# Binder design against single-stranded DNA-binding protein

The target is single-stranded DNA-binding protein from Chloroflexota.

Target sequence: MYHKIIIIGNLGGDPQMRYTQTGVPVTSFSVASNRRWTNQDGSPGEETIWFRISAWRNLAETCNKYLSKGRQVYIEGRLNPDPQTGGPRLWTGNDGQTRASFEVTALEVKFLGGRGDTGGFAGETGMAAPEEGDITEDEIPF

Starting binder sequence: GELEEYRAAFSELLAFMDEYAKEHGFKDVMEMFDDYAKKYNFGPGDTPELLREFRKKRKGKKTKEERKKAFIEVLEEILKRKQ

A model of the two together, with the target as the first chain:
Amino acid sequence: MYHKIIIIGNLGGDPQMRYTQTGVPVTSFSVASNRRWTNQDGSPGEETIWFRISAWRNLAETCNKYLSKGRQVYIEGRLNPDPQTGGPRLWTGNDGQTRASFEVTALEVKFLGGRGDTGGFAGETGMAAPEEGDITEDEIPF
Amino acid sequence: GELEEYRAAFSELLAFMDEYAKEHGFKDVMEMFDDYAKKYNFGPGDTPELLREFRKKRKGKKTKEERKKAFIEVLEEILKRKQ
Repeated sequence: MYHKIIIIGNLGGDPQMRYTQTGVPVTSFSVASNRRWTNQDGSPGEETIWFRISAWRNLAETCNKYLSKGRQVYIEGRLNPDPQTGGPRLWTGNDGQTRASFEVTALEVKFLGGRGDTGGFAGETGMAAPEEGDITEDEIPF
Repeated sequence: GELEEYRAAFSELLAFMDEYAKEHGFKDVMEMFDDYAKKYNFGPGDTPELLREFRKKRKGKKTKEERKKAFIEVLEEILKRKQ
């Protein structure tokens, strides 16, 4: 059985590409996925999840070429287990608490958000990205 | 509208977080989160509060410099409270 994770979010910084000892390209970047909702008592709810994304081979080169900080992206991928335990990678902070990382290997990436205002925010691409459509909080059930 | 303002603020928050991390000697925001989780008990899960407070202070600021100052004030206030 396989799993798939689907993420829509924005890059937290520019992608960083490197090569393994055997020459295989890998590109890393973070994606922040944000959602809002209204609780039953009418108060606002908000959540942000940060993912550490890795892309390999040709996808690594494409991500490094076309992605930049703040860019909106659609990702299909799989969760990366800790190879020692089969679970998420864990570490202990200075406060003594155990923390985990949401690490994902991208299998497919679509570049969103080419319709942004050219009115002075950094990261303008100069060409329209493929459009996945505008997804509002009302259109996403989560 | 409000959705456009929200998306602009979120995008700008991410950019300012990246700049702040680099100005403080980190490679990127994720490295800062790892370090600040240790130093301040501040991490990725604090992003909603940071965004909410940044949006408040961002209102009426006309220049990027003013908006970045607002971001820094909010972030550092949260860090101080968490110490």

All structures and binding effects described here are computed predictions, and none has been measured.

## The surface around target W50

Trial 1 combines E2W in binder helix 1 with P44L in helix 3, and predicted affinity falls sharply from the starting design, which is the first baseline. Originally, binder E2 forms a salt bridge with target R36, and binder P44 rests against target W50. The variant cannot be placed reliably on the target. Tryptophan removes the charge pairing, while leucine replaces a compact, rigid ring with a longer branched chain. Either could be responsible, and neither is kept.

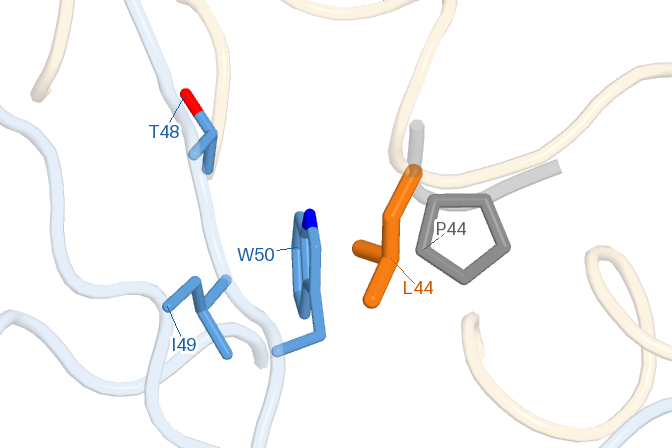
P44L is overlaid on the earlier pose near target T48, I49 and W50, with the old side chain gray, the new one orange and target residues blue. The close-ups each come from a single predicted structure, whose polar contacts are dashed; some don't hold up in repeat predictions, and the text doesn't count them.

Trial 2 makes the swap F33V in helix 2 and gives a large predicted loss. Binder F33 lies against target W50, whereas the valine variant has no dependable binding position. Valine is also hydrophobic, but it probably lacks the reach and broad face needed to cover a tryptophan ring. F33 stays.

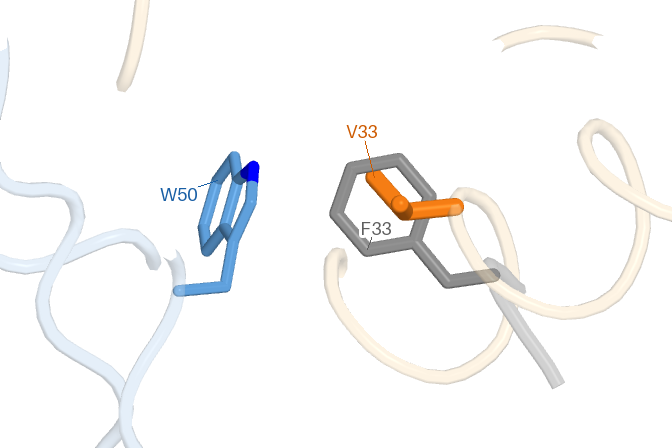
F33V is shown beside target W50.

In trial 3, M17A in helix 1 is predicted to diminish binding. Binder M17 reaches target W50, but alanine makes no lasting contact with the target, and binder A37 also loses its contact with target R99. Trimming the flexible methionine to a methyl group likely leaves a gap in the nonpolar cover over the tryptophan. The baseline is unchanged.

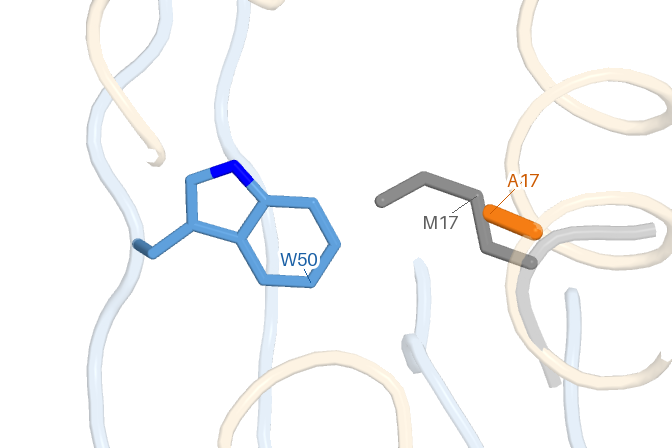
M17A is shown with target W50.

## Helix 1 near target N10 and G70

Trial 4 introduces S11Y in helix 1, and predicted affinity rises. Binder S11 only grazes target G70, while the tyrosine settles against it. Glycine has no side chain to shield its backbone, so a flat ring can approach closely and may bury more surface than serine does. The gain comes even though binder F10 and L14 lose their contacts with target A32. S11Y joins the baseline.

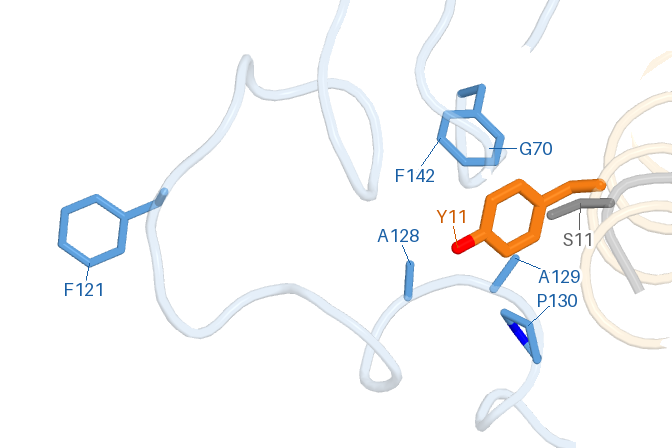
S11Y is shown with target residues including G70, F121 and F142.

Trial 5, R7M in helix 1, leaves predicted binding about the same. Neither arginine nor methionine holds a steady contact with the target, which may explain why the charge is dispensable. Binder Y11 trades target G70 for target N10, suggesting that its ring has more than one acceptable resting place. The swap is not carried forward.

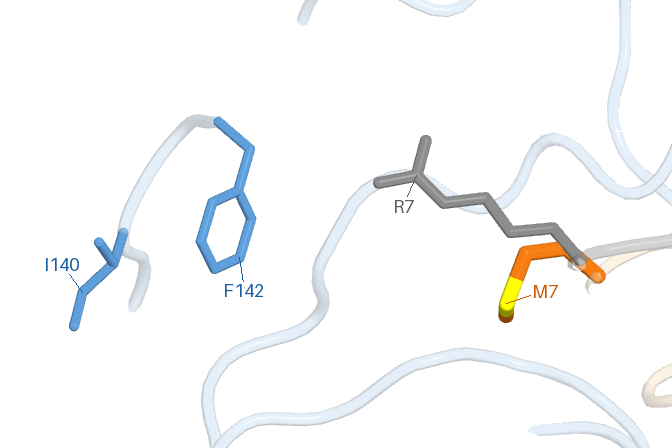
R7M is shown near target I140 and F142.

With L14Y in helix 1, trial 6 is predicted to be severely damaging. Binder L14 fits against target N10 and W50, and with tyrosine no convincing complex emerges. A longer, rigid side chain with a polar tip probably crowds this site. The residue type that helps at binder position 11 thus appears unsuitable just one helical turn away, and L14 is retained.

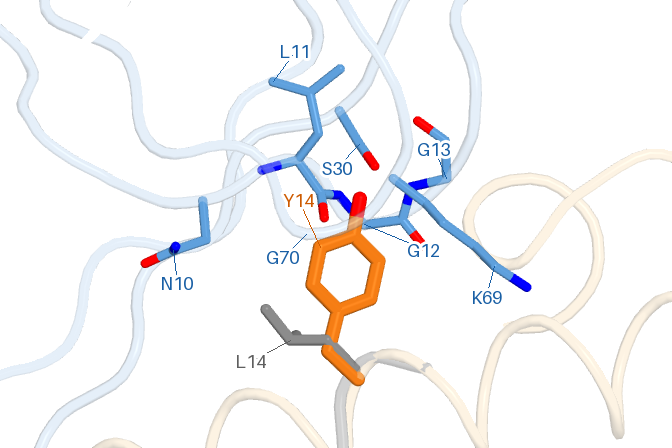
L14Y is overlaid on the earlier pose among target residues including N10, S30, K69 and G70.

Trial 7 tests E12D in helix 1, which is predicted to be tolerated, with no clear change in binding. The swap keeps the negative charge and shortens the side chain by one carbon. Neither version engages the target consistently, so there is apparently little for the lost reach to disturb. The baseline keeps E12.

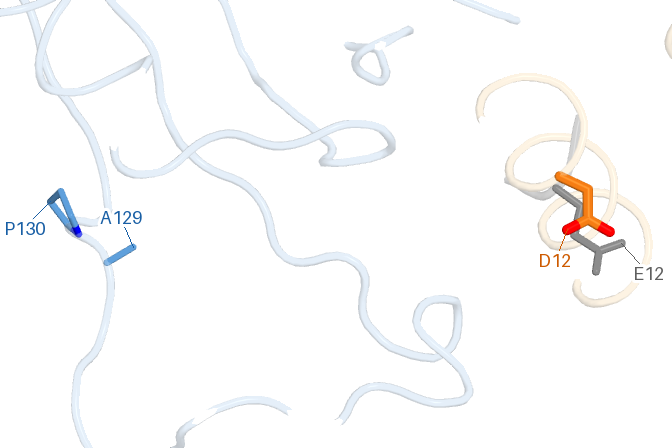
E12D is shown near target A129 and P130.

## Target E46 and the margins of the interface

In trial 8, R52L in binder helix 3 brings a steep predicted loss. Binder R52 forms a salt bridge with target E46, and the leucine variant has no reliably modelled position. Leucine offers neither the positive charge nor the length of arginine, and either may matter beside an acidic side chain. The arginine stays.

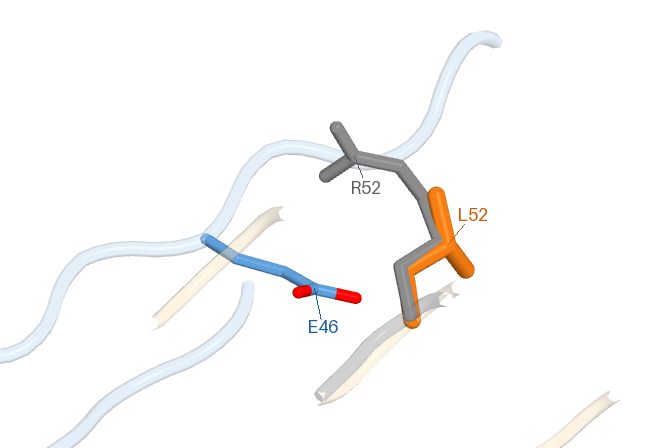
Binder R52L is overlaid on the earlier pose beside target E46.

Trial 9 pairs Y11A in helix 1 with K64P in helix 4, and predicted affinity falls. Binder A11 still meets target G70, and binder position 64 has no steady target contact before or after. However, the binder shifts: its F10 and L14 regain target A32 and its A15 meets target K69, while its D34 loses a salt bridge to target R52 and its A37 leaves target R99. Removing the ring could cause this, but so could proline, which restricts the backbone and can disturb a helix. Both swaps are dropped.

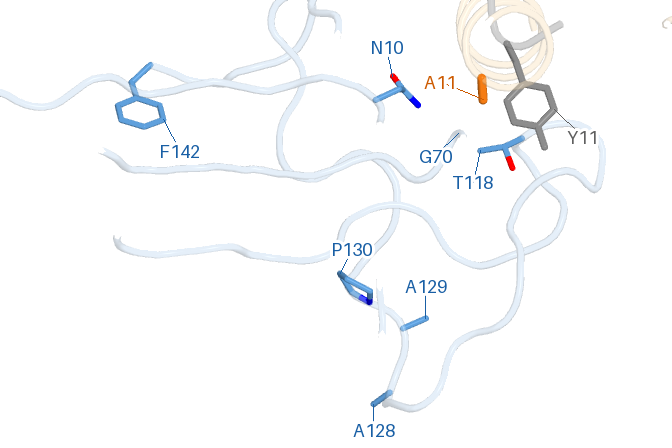
Y11A is shown with target residues including N10, G70 and T118.

Trial 10 places E4H and R7K together in helix 1, with little effect on predicted binding. Neither binder position has a persistent target partner before or after. Position 7 has now accepted both a neutral and a positive replacement, which fits a peripheral role on this baseline. Neither swap is adopted.

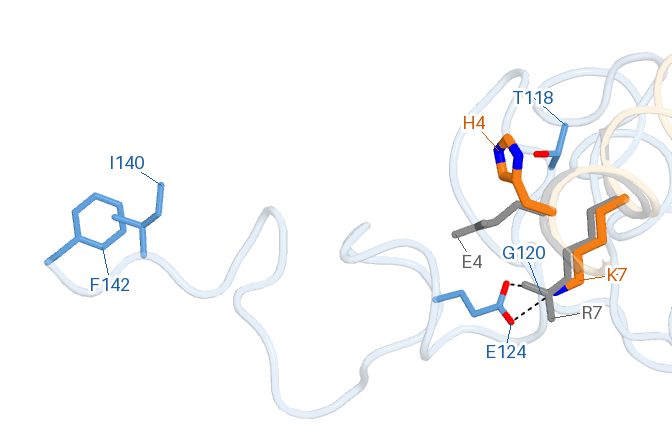
R7K and E4H are shown with target T118, G120, E124, I140 and F142.

For R67F in helix 4, trial 11 predicts essentially unchanged affinity. Like the arginine, the phenylalanine finds no stable partner on the target, and a hydrophobic ring generally adds little unless it is buried. Elsewhere, binder A37 gains a contact with target W91 and binder Y11 loses its contact with target G70. The baseline stands.

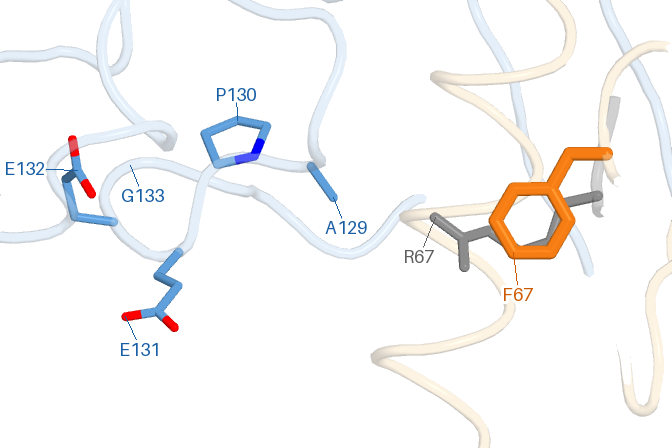
R67F is shown near the target stretch from A129 to G133.

## The target loops bearing K69 and N94

Trial 12 makes D18N in helix 1 and is predicted to diminish binding greatly. Binder D18 lies against target K69 and forms a salt bridge with it, while the asparagine variant cannot be positioned with confidence. Because asparagine has nearly the size and shape of aspartate, the comparison points to the negative charge as the important feature. D18 is kept.

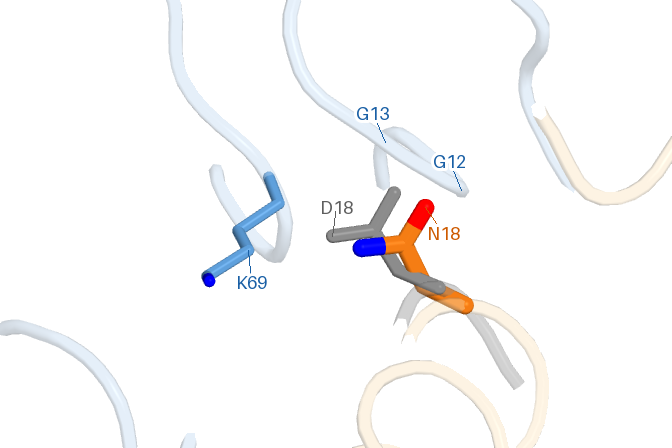
D18N is shown with target G12, G13 and K69.

Trial 13 returns to helix 4 with R67M, and predicted affinity holds roughly level. Neither side chain maintains a target contact. Binder Y11 picks up target T118 and binder R52 gains close contact with target E46, without an evident benefit. Both replacements at position 67 suggest that it contributes little to the interface, and R67 remains.

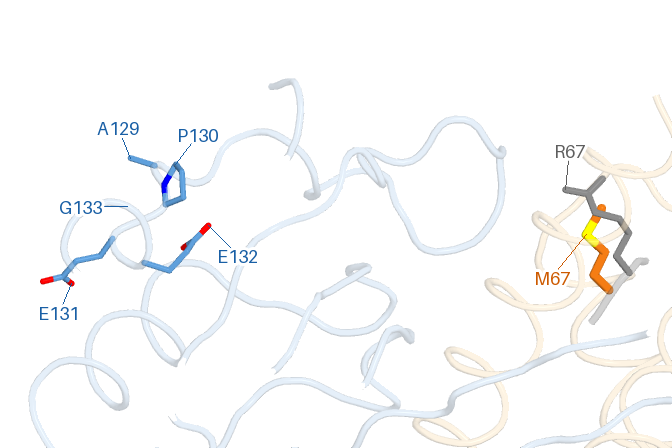
R67M is shown near target residues A129 through G133.

In trial 14, K38G in helix 2 is predicted to boost binding. Binder K38 presses against target W91, G93 and N94. Glycine only brushes target D95 and R99, and the binder shifts its position. The contacts alone do not explain the gain, although removing a long, positive side chain near target R99 may let the rest of the binder sit more comfortably. K38G enters the baseline alongside S11Y.

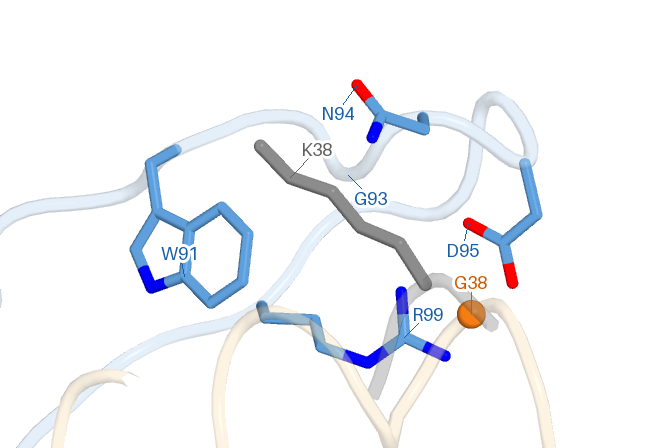
K38G is shown with target W91, G93, N94, D95 and R99.

## The target strands and their flanking charges

Trial 15 combines L3R in helix 1 with T47N in helix 3, and the predicted loss is large. Binder L3 sits at the edge of contact with target R36, while binder T47 lies against target T48 and hydrogen bonds to target W50. The variant yields no trustworthy arrangement. The new arginine might repel target R36, or asparagine might fit poorly where the branched threonine sat. The trial cannot separate these effects, and both swaps are discarded.

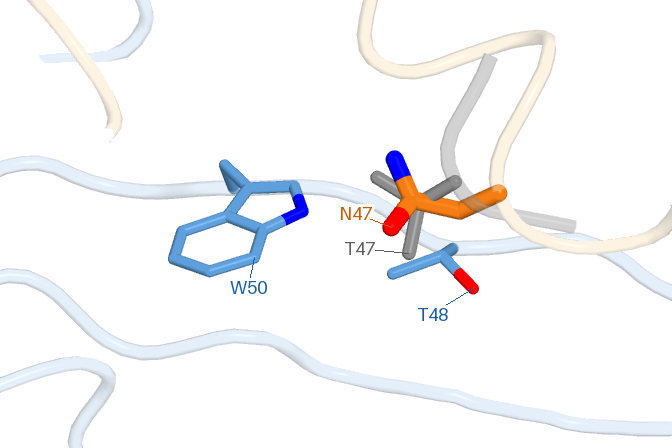
T47N is shown beside target T48 and W50.

Trial 16 brings A15V and E19D into helix 1, a pair predicted to be advantageous. Both original residues make only glancing contact with target K69. Afterwards, binder V15 rests against that lysine and binder D19 forms a salt bridge with it. This suits the two parts of a lysine, a hydrocarbon stem and a charged tip. Binder K22 also gains a salt bridge with target D14, and binder D18 meets target G13, though it comes close to the like charge of target D14. Neither swap can take the credit alone, and both join the baseline.

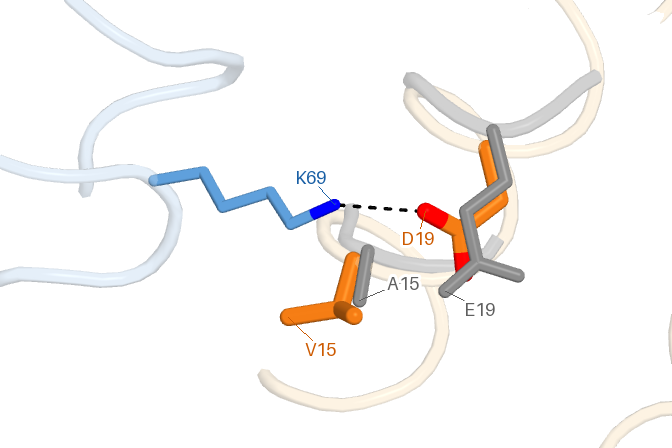
E19D and A15V are shown with target K69.

In trial 17, R7N in helix 1 accompanies D28E in the loop before helix 2, and predicted affinity drops steeply. In this baseline, binder R7 skims target T118 and G120, and binder D28 skims target Q16. Such light contacts do not explain why the variant has no reliable placement. The earlier tolerance at position 7 casts some suspicion on D28E, but asparagine is less favorable in a helix than methionine or lysine, so the cause remains open. Neither swap is kept.

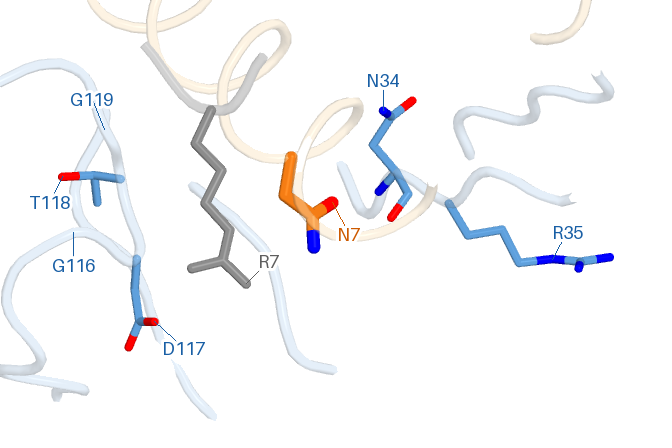
R7N is overlaid on the earlier pose near target N34, R35 and G116 through G119.

Trial 18, D34W in helix 2, is predicted to be strongly damaging. Binder D34 forms a salt bridge with target R52 and touches target W91, and tryptophan preserves only the latter contact. Target R52 pairs with binder D28 instead, and now also lies near the positive charge of binder K27. A larger aromatic surface apparently cannot replace a well-placed charge pair, so D34 stays.

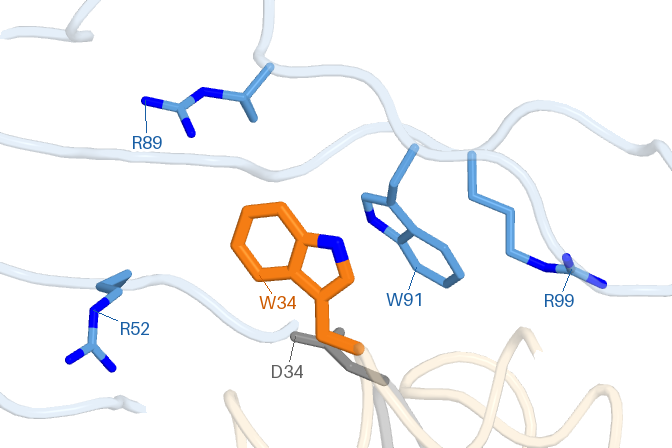
D34W is shown with target R52, R89, W91 and R99.

Trial 19 makes T47V in helix 3 and gives a predicted loss. Valine has almost the shape of threonine and lies against target T48 and W50, but it lacks the hydroxyl that hydrogen bonds to the tryptophan. A new hydrogen bond from binder Y6 to target E46 does not make up the difference. The threonine hydroxyl therefore appears useful, and T47 is retained.

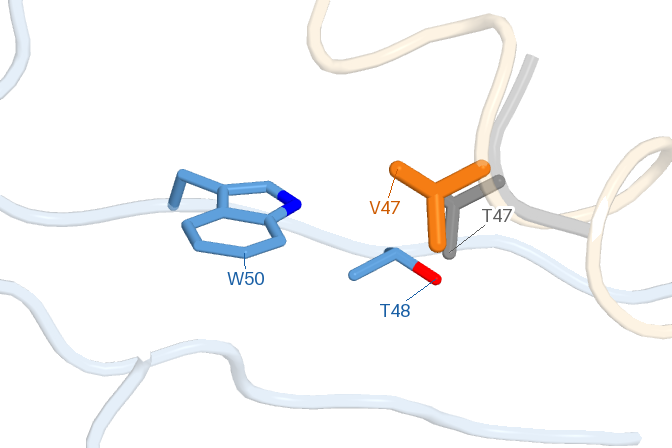
T47V is shown beside target T48 and W50.

## The interface as a whole

The best design is the baseline set in trial 16. It carries S11Y, A15V, E19D and K38G, and its predicted binding is far better than that of the starting design.

Final binder sequence: GELEEYRAAFYELLVFMDDYAKEHGFKDVMEMFDDYAGKYNFGPGDTPELLREFRKKRKGKKTKEERKKAFIEVLEEILKRKQ

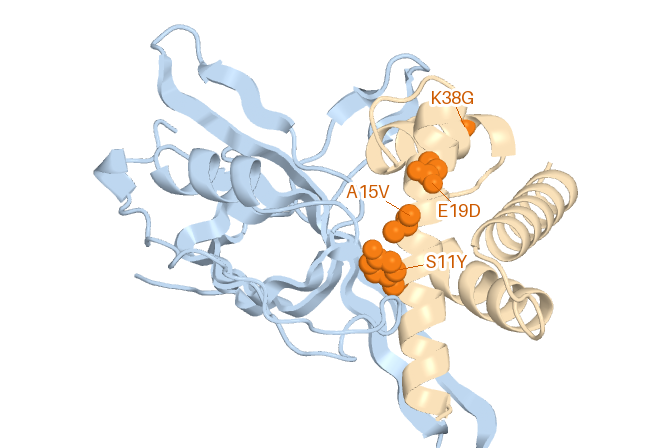
The final complex is shown with the target pale blue, the binder pale orange and the swaps S11Y, A15V, E19D and K38G as orange spheres.

The predictions favor a binder that surrounds target W50 with closely fitted nonpolar side chains, supplied here by L14, M17, V29, M30, F33 and P44. Size appears to matter in both directions, since shrinking binder M17 or F33 and enlarging L14 to tyrosine each lower predicted affinity. At the edge of this cluster, binder position 47 is best served by threonine, which offers a hydrogen bond as well as a compact shape.

Around that center, the predictions favor complementary charges: binder D18 facing target K69, binder D34 facing target R52, and binder R52 near target E46, although that last pair is modelled as a close contact rather than a salt bridge in the final complex. They also favor tyrosine at binder position 11 near target G70, the combination of binder V15 and D19 at target K69, and glycine over lysine at binder position 38. The swaps tried at binder positions 4, 12 and 67 make little difference. The main things to avoid are gaps or crowding around target W50 and the removal of a paired charge, even when the replacement has the same shape or offers more surface.